Fitting a Minibinder to a Response Regulatory Domain

A binding site that mixes exposed hydrophobic side chains with acids and serines poses a chemical problem: a partner must cover the greasy surface without leaving the polar groups short of hydrogen bonds. The target here, a response regulatory domain-containing protein from Acidobacteriota, presents such a site to an 87-residue minibinder. All structures and binding effects below are inferred by computation, not observed.

Target sequence: MKYVCFMAVLDAIDWDIHESNPASCRARIVPIAPRVLLADDQEEILLTIAAMLEEEFDIVGLAENGAQVLDLVFKRSPDVLVLDIFMPVMNGMETATSLRASGCPVKVLFLTVIEDSDFVQSAISMGALGYVLKPHLATDLIPAIRAVLQGRLYVSPCMHWS

Starting binder: MLSENDIKLLEVVEELKALRDELENYEKEGIKLSEDELNLFFFEAPYIVYKNPELYEKVSSEEGKKLIEEAEKIYKEIKKFYFKRRQ

Backbone model:
């Protein structure tokens, strides 16, 4: 069953590919850009990030909480999850823990306001490959997604991490 | 009388105290937390502190300053608990 509040972007993408122009749909069957799921409780942030990423990445879903993330990861099989820590119902850390416990192969990148570098180690121990500060998303997010897709750790450069 | 900002700071302090007390109770009862459980409890502290970062920039009263100092103390105690348990 479709989640009403965040499926509109994904439906538009799927609809354009399959329904509006059948001849054009065959021409659009090329290797798909990396598949990204975005999770943040602020819809304005989700839409802003989706617009920023859409030239290079296929945004397969938007989620407002961890429960929606779990459902969409299962249904859409994203390559990368961009995950806010501070979400209602089920926060990003609970969500990442659940995904790791289920053996899900999705690569997790945290996008967060938590500037305390003491928490980067905890995020890594829970299976994350990326830790990007929200104030730096314009410069750091795309490089972080690229690194994470290659299985490389990315931490926003302004943080002192070892 | 506490300002609206000072009331929110008091809430931060009380939430941190509740978290610290819960962690201390686990230790007293000999309950061993898994690595995942410990990490989840650990992230509750920055959740309490960082959800309203503007609170810390608007403080002008002596009561508000004392509340910030108390919150910092408790926050550091919770971090010490976490790092002690990871060894």
């Amino acid at each position: 069953m479709k989640y009403v509040c965040f499926m509109a972007v994904l439906d538009a993408i799927d609809w354009d590919i399959h329904e509006s122009n059948p001849a054009s749909c065959r021409a659009r069957i090329v290797p798909i850009a990396p598949r990204v799921l975005l999770a943040d409780d602020q819809e304005e942030i989700l839409l802003t990030i989706a617009a920023m990423l859409e030239e290079e990445f296929d945004i397969v879903g938007l989620a407002e909480n961890g429960a929606q993330v779990l459902d969409l990861v299962f249904k859409r099989s994203p390559d990368v999850l961009v995950l806010d820590i501070f979400m209602p119902v089920m926060n990003g850390m609970e969500t990442a823990t659940s995904l790791r416990a289920s053996g899900c192969p999705v690569k997790v990148l945290f996008l967060t306001v938590i500037e305390d570098s003491d928490f980067v180690q905890s995020a890594i121990s829970m299976g994350a490959l990326g830790y990007v500060l929200k104030p730096h998303l314009a410069t750091d997010l795309i490089p972080a997604i690229r690194a994470v897709l290659q299985g490389r750790l990315y931490v926003s450069p302004c943080m002192h991490w070892s | 009388m506490l300002s609206e900002n000072d009331i929110k700071l008091l809430e931060v302090v009380e939430e941190l105290k509740a978290l610290r007390d819960e962690l201390e109770n686990y230790e007293k009862e000999g309950i061993k937390l898994s690595e995942d459980e410990l990490n989840l409890f650990f992230f509750e502290a920055p959740y309490i502190v960082y959800k309203n970062p503007e609170l810390y920039e608007k403080v002008s009263s002596e009561e508000g300053k004392k509340l910030i100092e108390e919150a910092e103390k408790i926050y550091k105690e919770i971090k010490k608990f976490y790092f002690k348990r990871r060894q």

The binder's second helix lies across target Ile85, Phe86, Met93, Ile114 and Phe119, while its fourth helix meets target Asp116, Asp118, Ser122 and Ser125. Mutations are always in the binder, and the residues they touch are the target's. Each mutant is built from and compared with the current lead, initially the starting binder.

F42L/F43M/P46N/Y50F changes four residues that together cover much of the hydrophobic patch, including target Ile114 and Phe119. It is predicted to diminish binding greatly. No reliable complex emerges, so the loss cannot be traced to a particular contact.

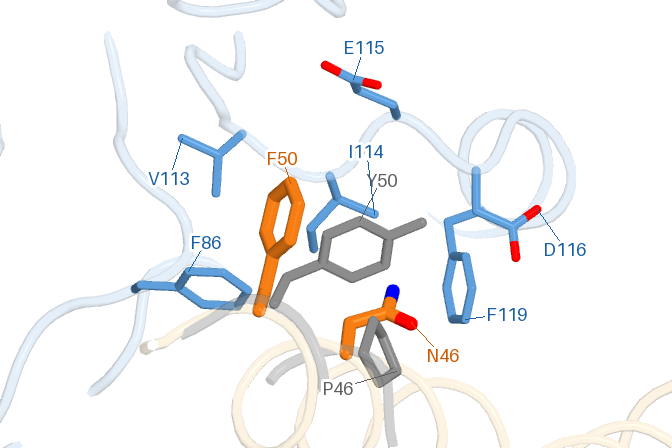
Y50F and P46N, overlaid on the earlier pose near target Phe86, Ile114 and Phe119, with old side chains gray, new ones orange and target residues blue. The close-ups each come from a single predicted structure, whose polar contacts are dashed; the description keeps to bonds found in a majority of the models.

In F43Y/P46A, the outgoing Phe43 touches target Ile85, Met93, Ile114, Phe119 and Ser122, and Pro46 touches Ile114 and Phe119. The pair is predicted to boost binding and becomes the current lead. Tyr43 trades Ile114 and Ser122 for Phe86 and Asn91, and Ala46 keeps the proline's partners, although binder Leu40 loosens. Tyrosine may suit the patch's polar edge, and alanine may steady the helix.

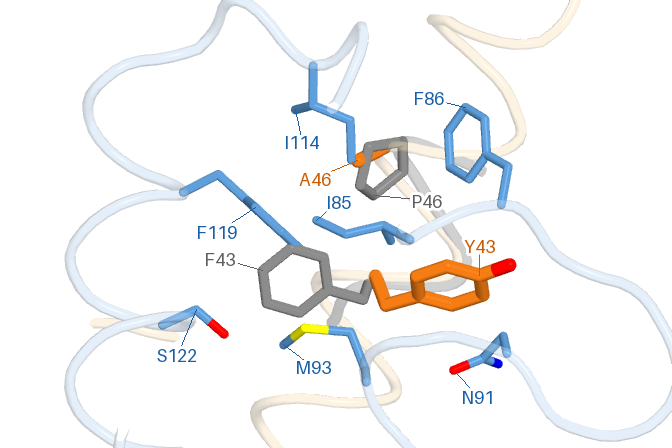
F43Y and P46A beside target Phe86, Asn91, Met93, Ile114 and Phe119.

E35L/D36E/F42L/R86M alters Asp36, which pairs with target Arg100, Phe42, which rests on Asp118, Phe119 and Ser122, and two residues grazing Ser125. Predicted binding diminishes. The salt bridge disappears, Leu42 reaches only Phe119, and binder Asn39 loses its hydrogen bond to Ser125. Any of these losses could contribute.

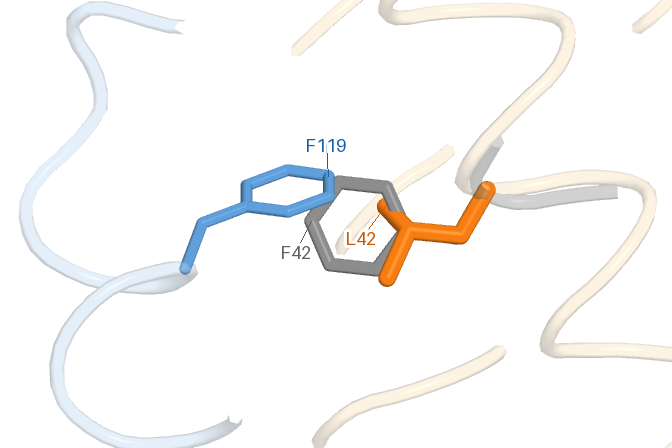
F42L beside target Phe119, with the old binder overlaid on the new pose.

N39D/L40A/K51W/F83L replaces Asn39, hydrogen-bonded to target Ser122 and Ser125, and Phe83, which lies against Asp118 and Gln121. Leu40 only brushes Met93 and Glu94, as Lys51 does Phe86. This mutant is predicted to diminish binding. Positions 39 and 40 disengage, Leu83 retains only Asp118, and the Arg100 salt bridge breaks. One possible cause is that aspartate lacks asparagine's hydrogen-bond donor.

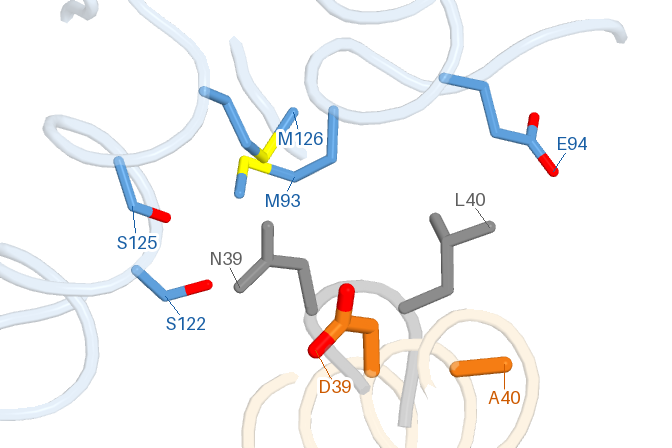
N39D and L40A near target Met93, Glu94, Ser122 and Ser125.

F42M/R86F exchanges the ring on target Phe119 and an arginine that skims Ser125. The prediction is sharply diminished binding. The binder cannot be placed with confidence; perhaps flexible methionine substitutes poorly for a flat ring.

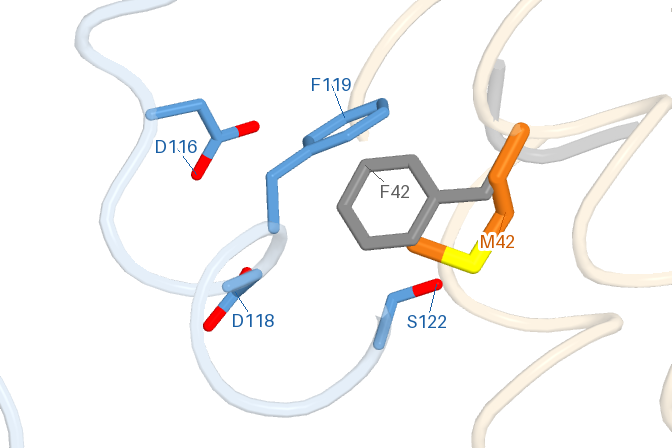
F42M among target Asp116, Asp118, Phe119 and Ser122.

F83V/R86K shortens the side chains that meet target Asp118 and Gln121 and, lightly, Ser125. It is predicted to diminish binding greatly. Neither new residue holds a steady contact, suggesting that this end of the fourth helix needs more reach.

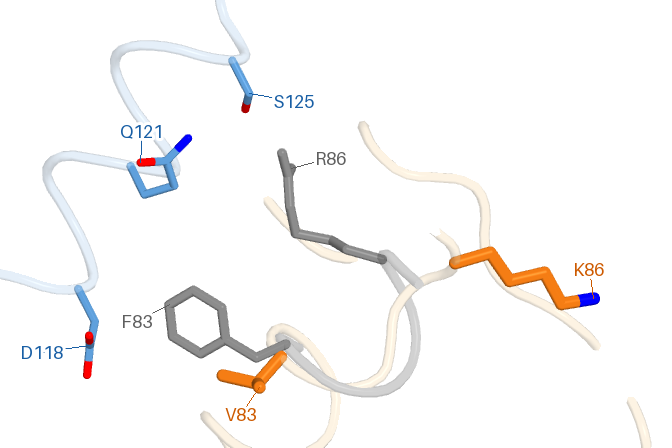
F83V and R86K opposite target Asp118, Gln121 and Ser125.

Y50L/F83Y changes Phe83 again, along with Tyr50, which covers target Phe86, Ile114, Glu115 and Asp116 and hydrogen-bonds to the Asp116 backbone. Modelled binding diminishes steeply, leaving no trustworthy pose. Leucine offers neither the ring nor the hydroxyl, though the change at 83 may also matter.

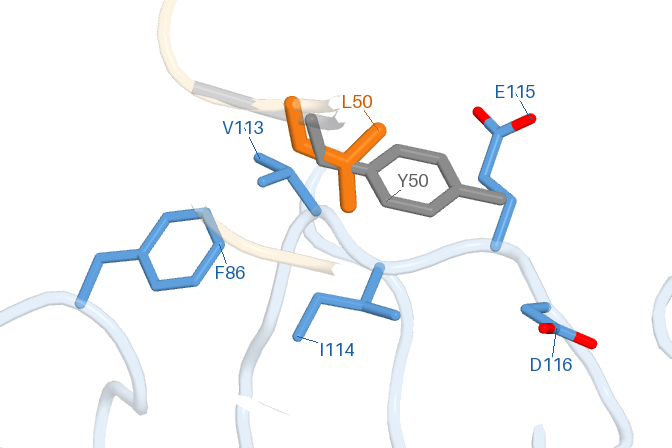
Y50L, overlaid on the earlier pose, near target Phe86, Ile114 and Asp116.

F42R/Y47I/Y75K/F83K replaces rings that touch target Phe119, Phe86, Asp116 and Asp118, respectively. The combination is predicted to diminish binding severely, and its placement is uncertain. Positive charges near the target's acids apparently cannot make up for the lost aromatic surface.

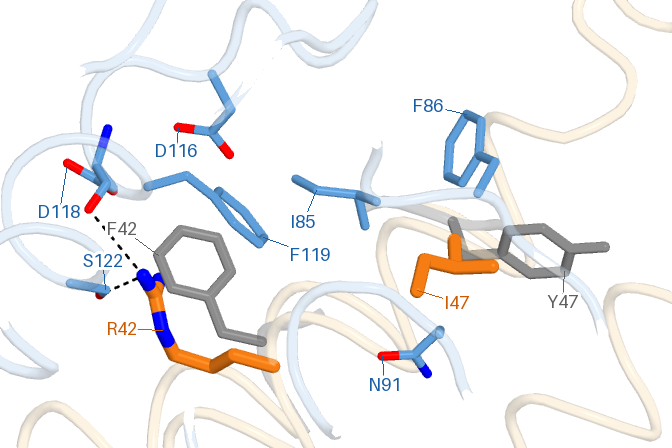
F42R and Y47I near target Phe86, Asp116, Asp118 and Phe119.

L40M acts alone on a leucine in marginal contact with target Met93 and Glu94. It is predicted to boost binding and is carried into the current lead. Met40 settles against both residues, probably because its longer, unbranched chain spans the gap.

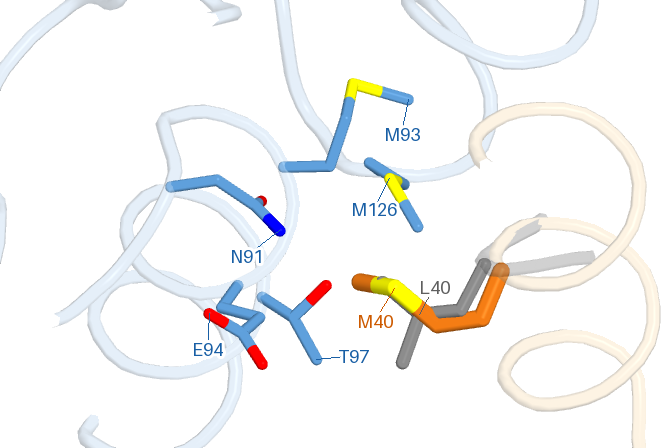
L40M beside target Met93, Glu94 and Thr97.

Y43F removes the hydroxyl from the ring lying on target Ile85, Phe86, Asn91, Met93 and Phe119. Computed binding diminishes. Phenylalanine keeps all the same neighbors, so the contacts do not explain the result, but this single mutation indicates that the hydroxyl contributes.

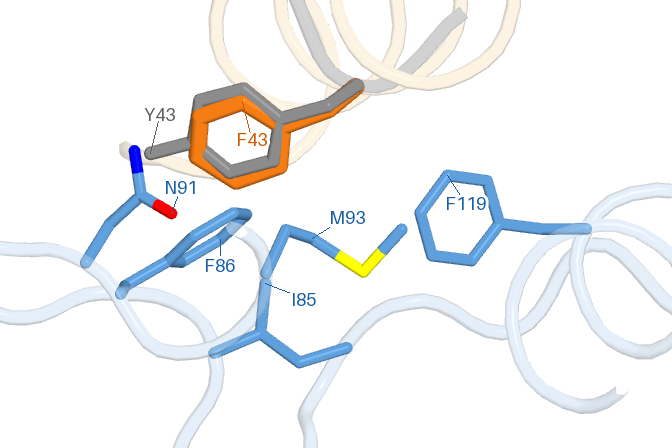
Y43F among target Ile85, Phe86, Asn91, Met93 and Phe119.

Y82R replaces a ring resting on target Ser122. By itself, it is predicted to diminish binding greatly. No dependable structure shows why, but a mobile, charged chain may support this edge less well than a rigid ring.

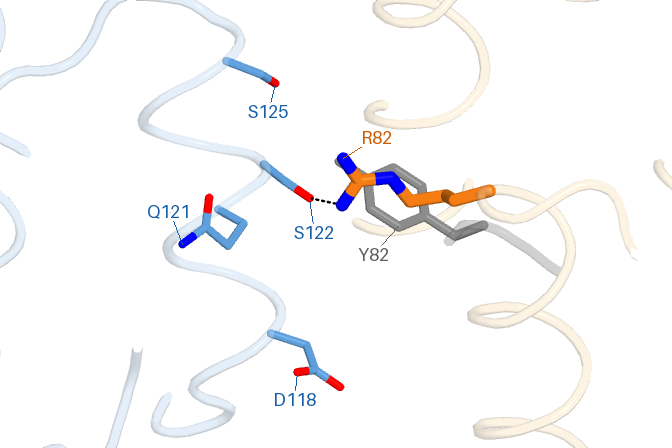
Y82R near target Gln121, Ser122 and Ser125.

F42A/K79R changes the ring over target Phe119 and the lysine that forms salt bridges with Asp116 and Asp118. Predicted binding is much diminished, and the complex is poorly defined. Since arginine preserves the charge, the missing ring is a plausible cause, although the two effects are not separated.

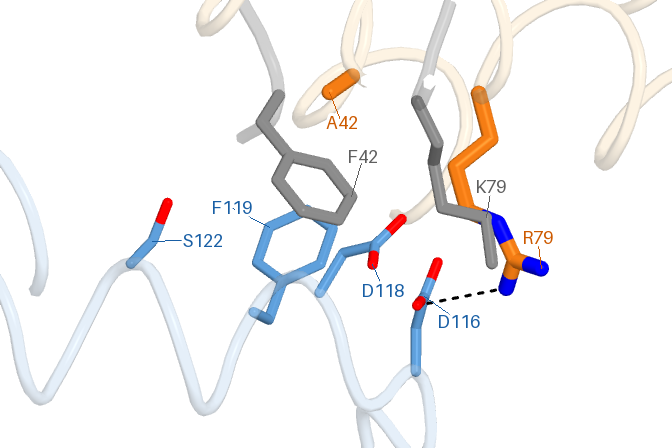
K79R and F42A beside target Asp116, Asp118 and Phe119.

N39M/Y50L puts nonpolar side chains in place of those bonded to target Ser122, Ser125 and the Asp116 backbone. It is predicted to diminish binding strongly. No clear pose results, and neither replacement could be expected to reproduce those hydrogen bonds.

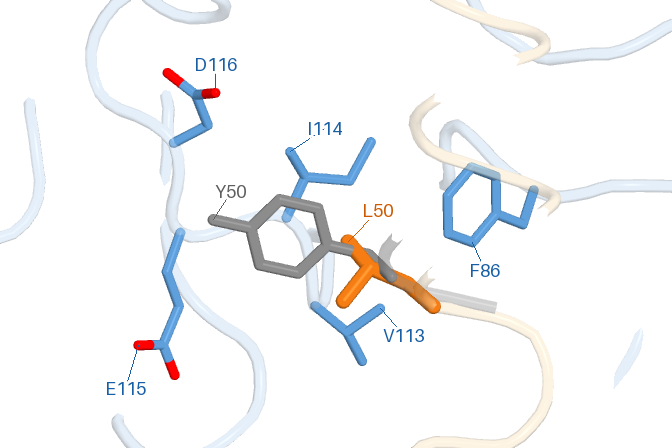
Y50L near target Phe86, Ile114, Glu115 and Asp116.

E22K/E35L/F42Y/K80E involves two residues without steady contacts, Glu22 and Lys80, plus Glu35, grazing target Ser125, and Phe42, on Asp118, Phe119 and Ser122. The mutant is predicted to boost binding, and all four mutations enter the current lead. Tyr42 keeps the packing and adds hydrogen bonds to Asp116 and the Phe119 backbone. Binder Tyr50 gains a bond to the Asp116 backbone, while binder Tyr43 leaves Phe119. The new hydroxyl is a likely contributor, but it is not tested alone.

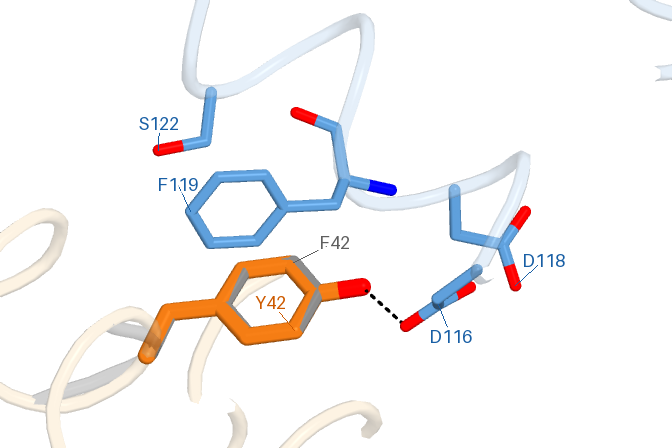
F42Y among target Asp116, Asp118, Phe119 and Ser122.

M40G/Y42R/A46G/R86N changes Met40 on target Met93 and Glu94, Tyr42 on Asp116 and Phe119, Ala46 on Ile114 and Phe119, and the peripheral Arg86. Binding is predicted to diminish markedly. The binder shifts, losing the Arg100 salt bridge and the hydrogen bonds of its Asn39, although Arg42 touches Phe119 and bonds to Ser122. The glycines make little or no contact and may also loosen the helix.

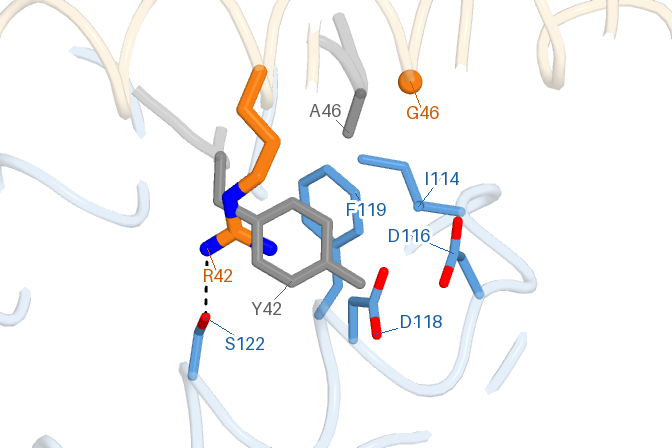
Y42R and A46G near target Ile114, Asp116, Phe119 and Ser122.

N39P/M40W replaces the partner of target Ser122 and Ser125 and its neighbor on Met93 and Glu94. It is predicted to diminish binding greatly. Pro39 has no lasting contact, Trp40 merely grazes Glu94, and the Arg100 salt bridge is lost. Proline may distort the helix, and tryptophan may be too bulky.

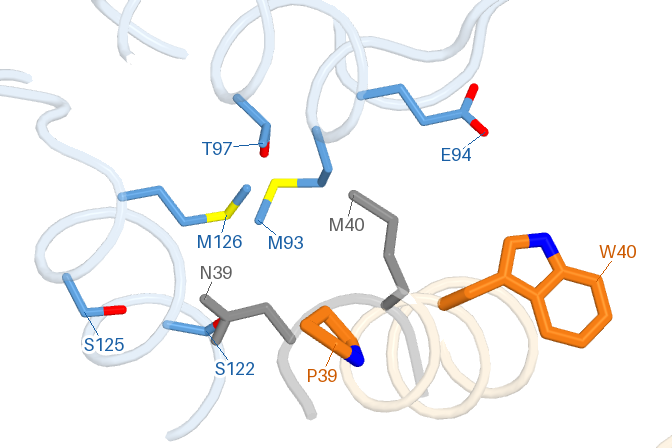
M40W and N39P opposite target Met93, Glu94, Ser122 and Ser125.

The best design is therefore E22K/E35L/L40M/F42Y/F43Y/P46A/K80E, a combination predicted to boost binding greatly over the start.

Final binder: MLSENDIKLLEVVEELKALRDKLENYEKEGIKLSLDELNMFYYEAAYIVYKNPELYEKVSSEEGKKLIEEAEKIYKEIKEFYFKRRQ

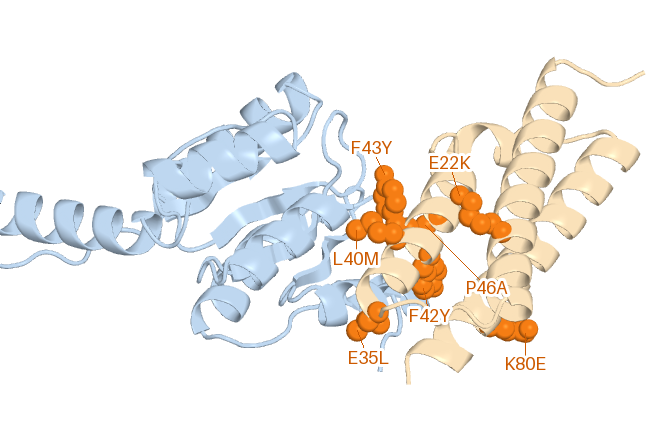
The final complex, with the target pale blue, the binder pale orange and side chains that differ from the start as orange spheres.

For this target, the predictions favor an aromatic helix face that also carries hydroxyls. Binder Tyr42, Tyr43, Tyr47 and Tyr50, with a small Ala46, cover the patch around target Phe86, Ile114 and Phe119, and Tyr42 and Tyr50 hydrogen-bond to target Asp116. A flexible Met40 reaches target Met93 and Glu94. Around this core, the favored polar residues are binder Asp36 for target Arg100, Asn39 for target Ser122 and Ser125, Tyr75 for target Asp116, and Lys79 for target Asp116 and Asp118. Binder Tyr82 and Phe83 cover the rim.

The predictions disfavor removing the hydroxyl at binder position 43 or placing arginine at 82. With less certainty, because these mutations come in groups, they also disfavor nonaromatic residues at 42, 50 and 83, replacing Asn39, and introducing glycine or proline into the second helix.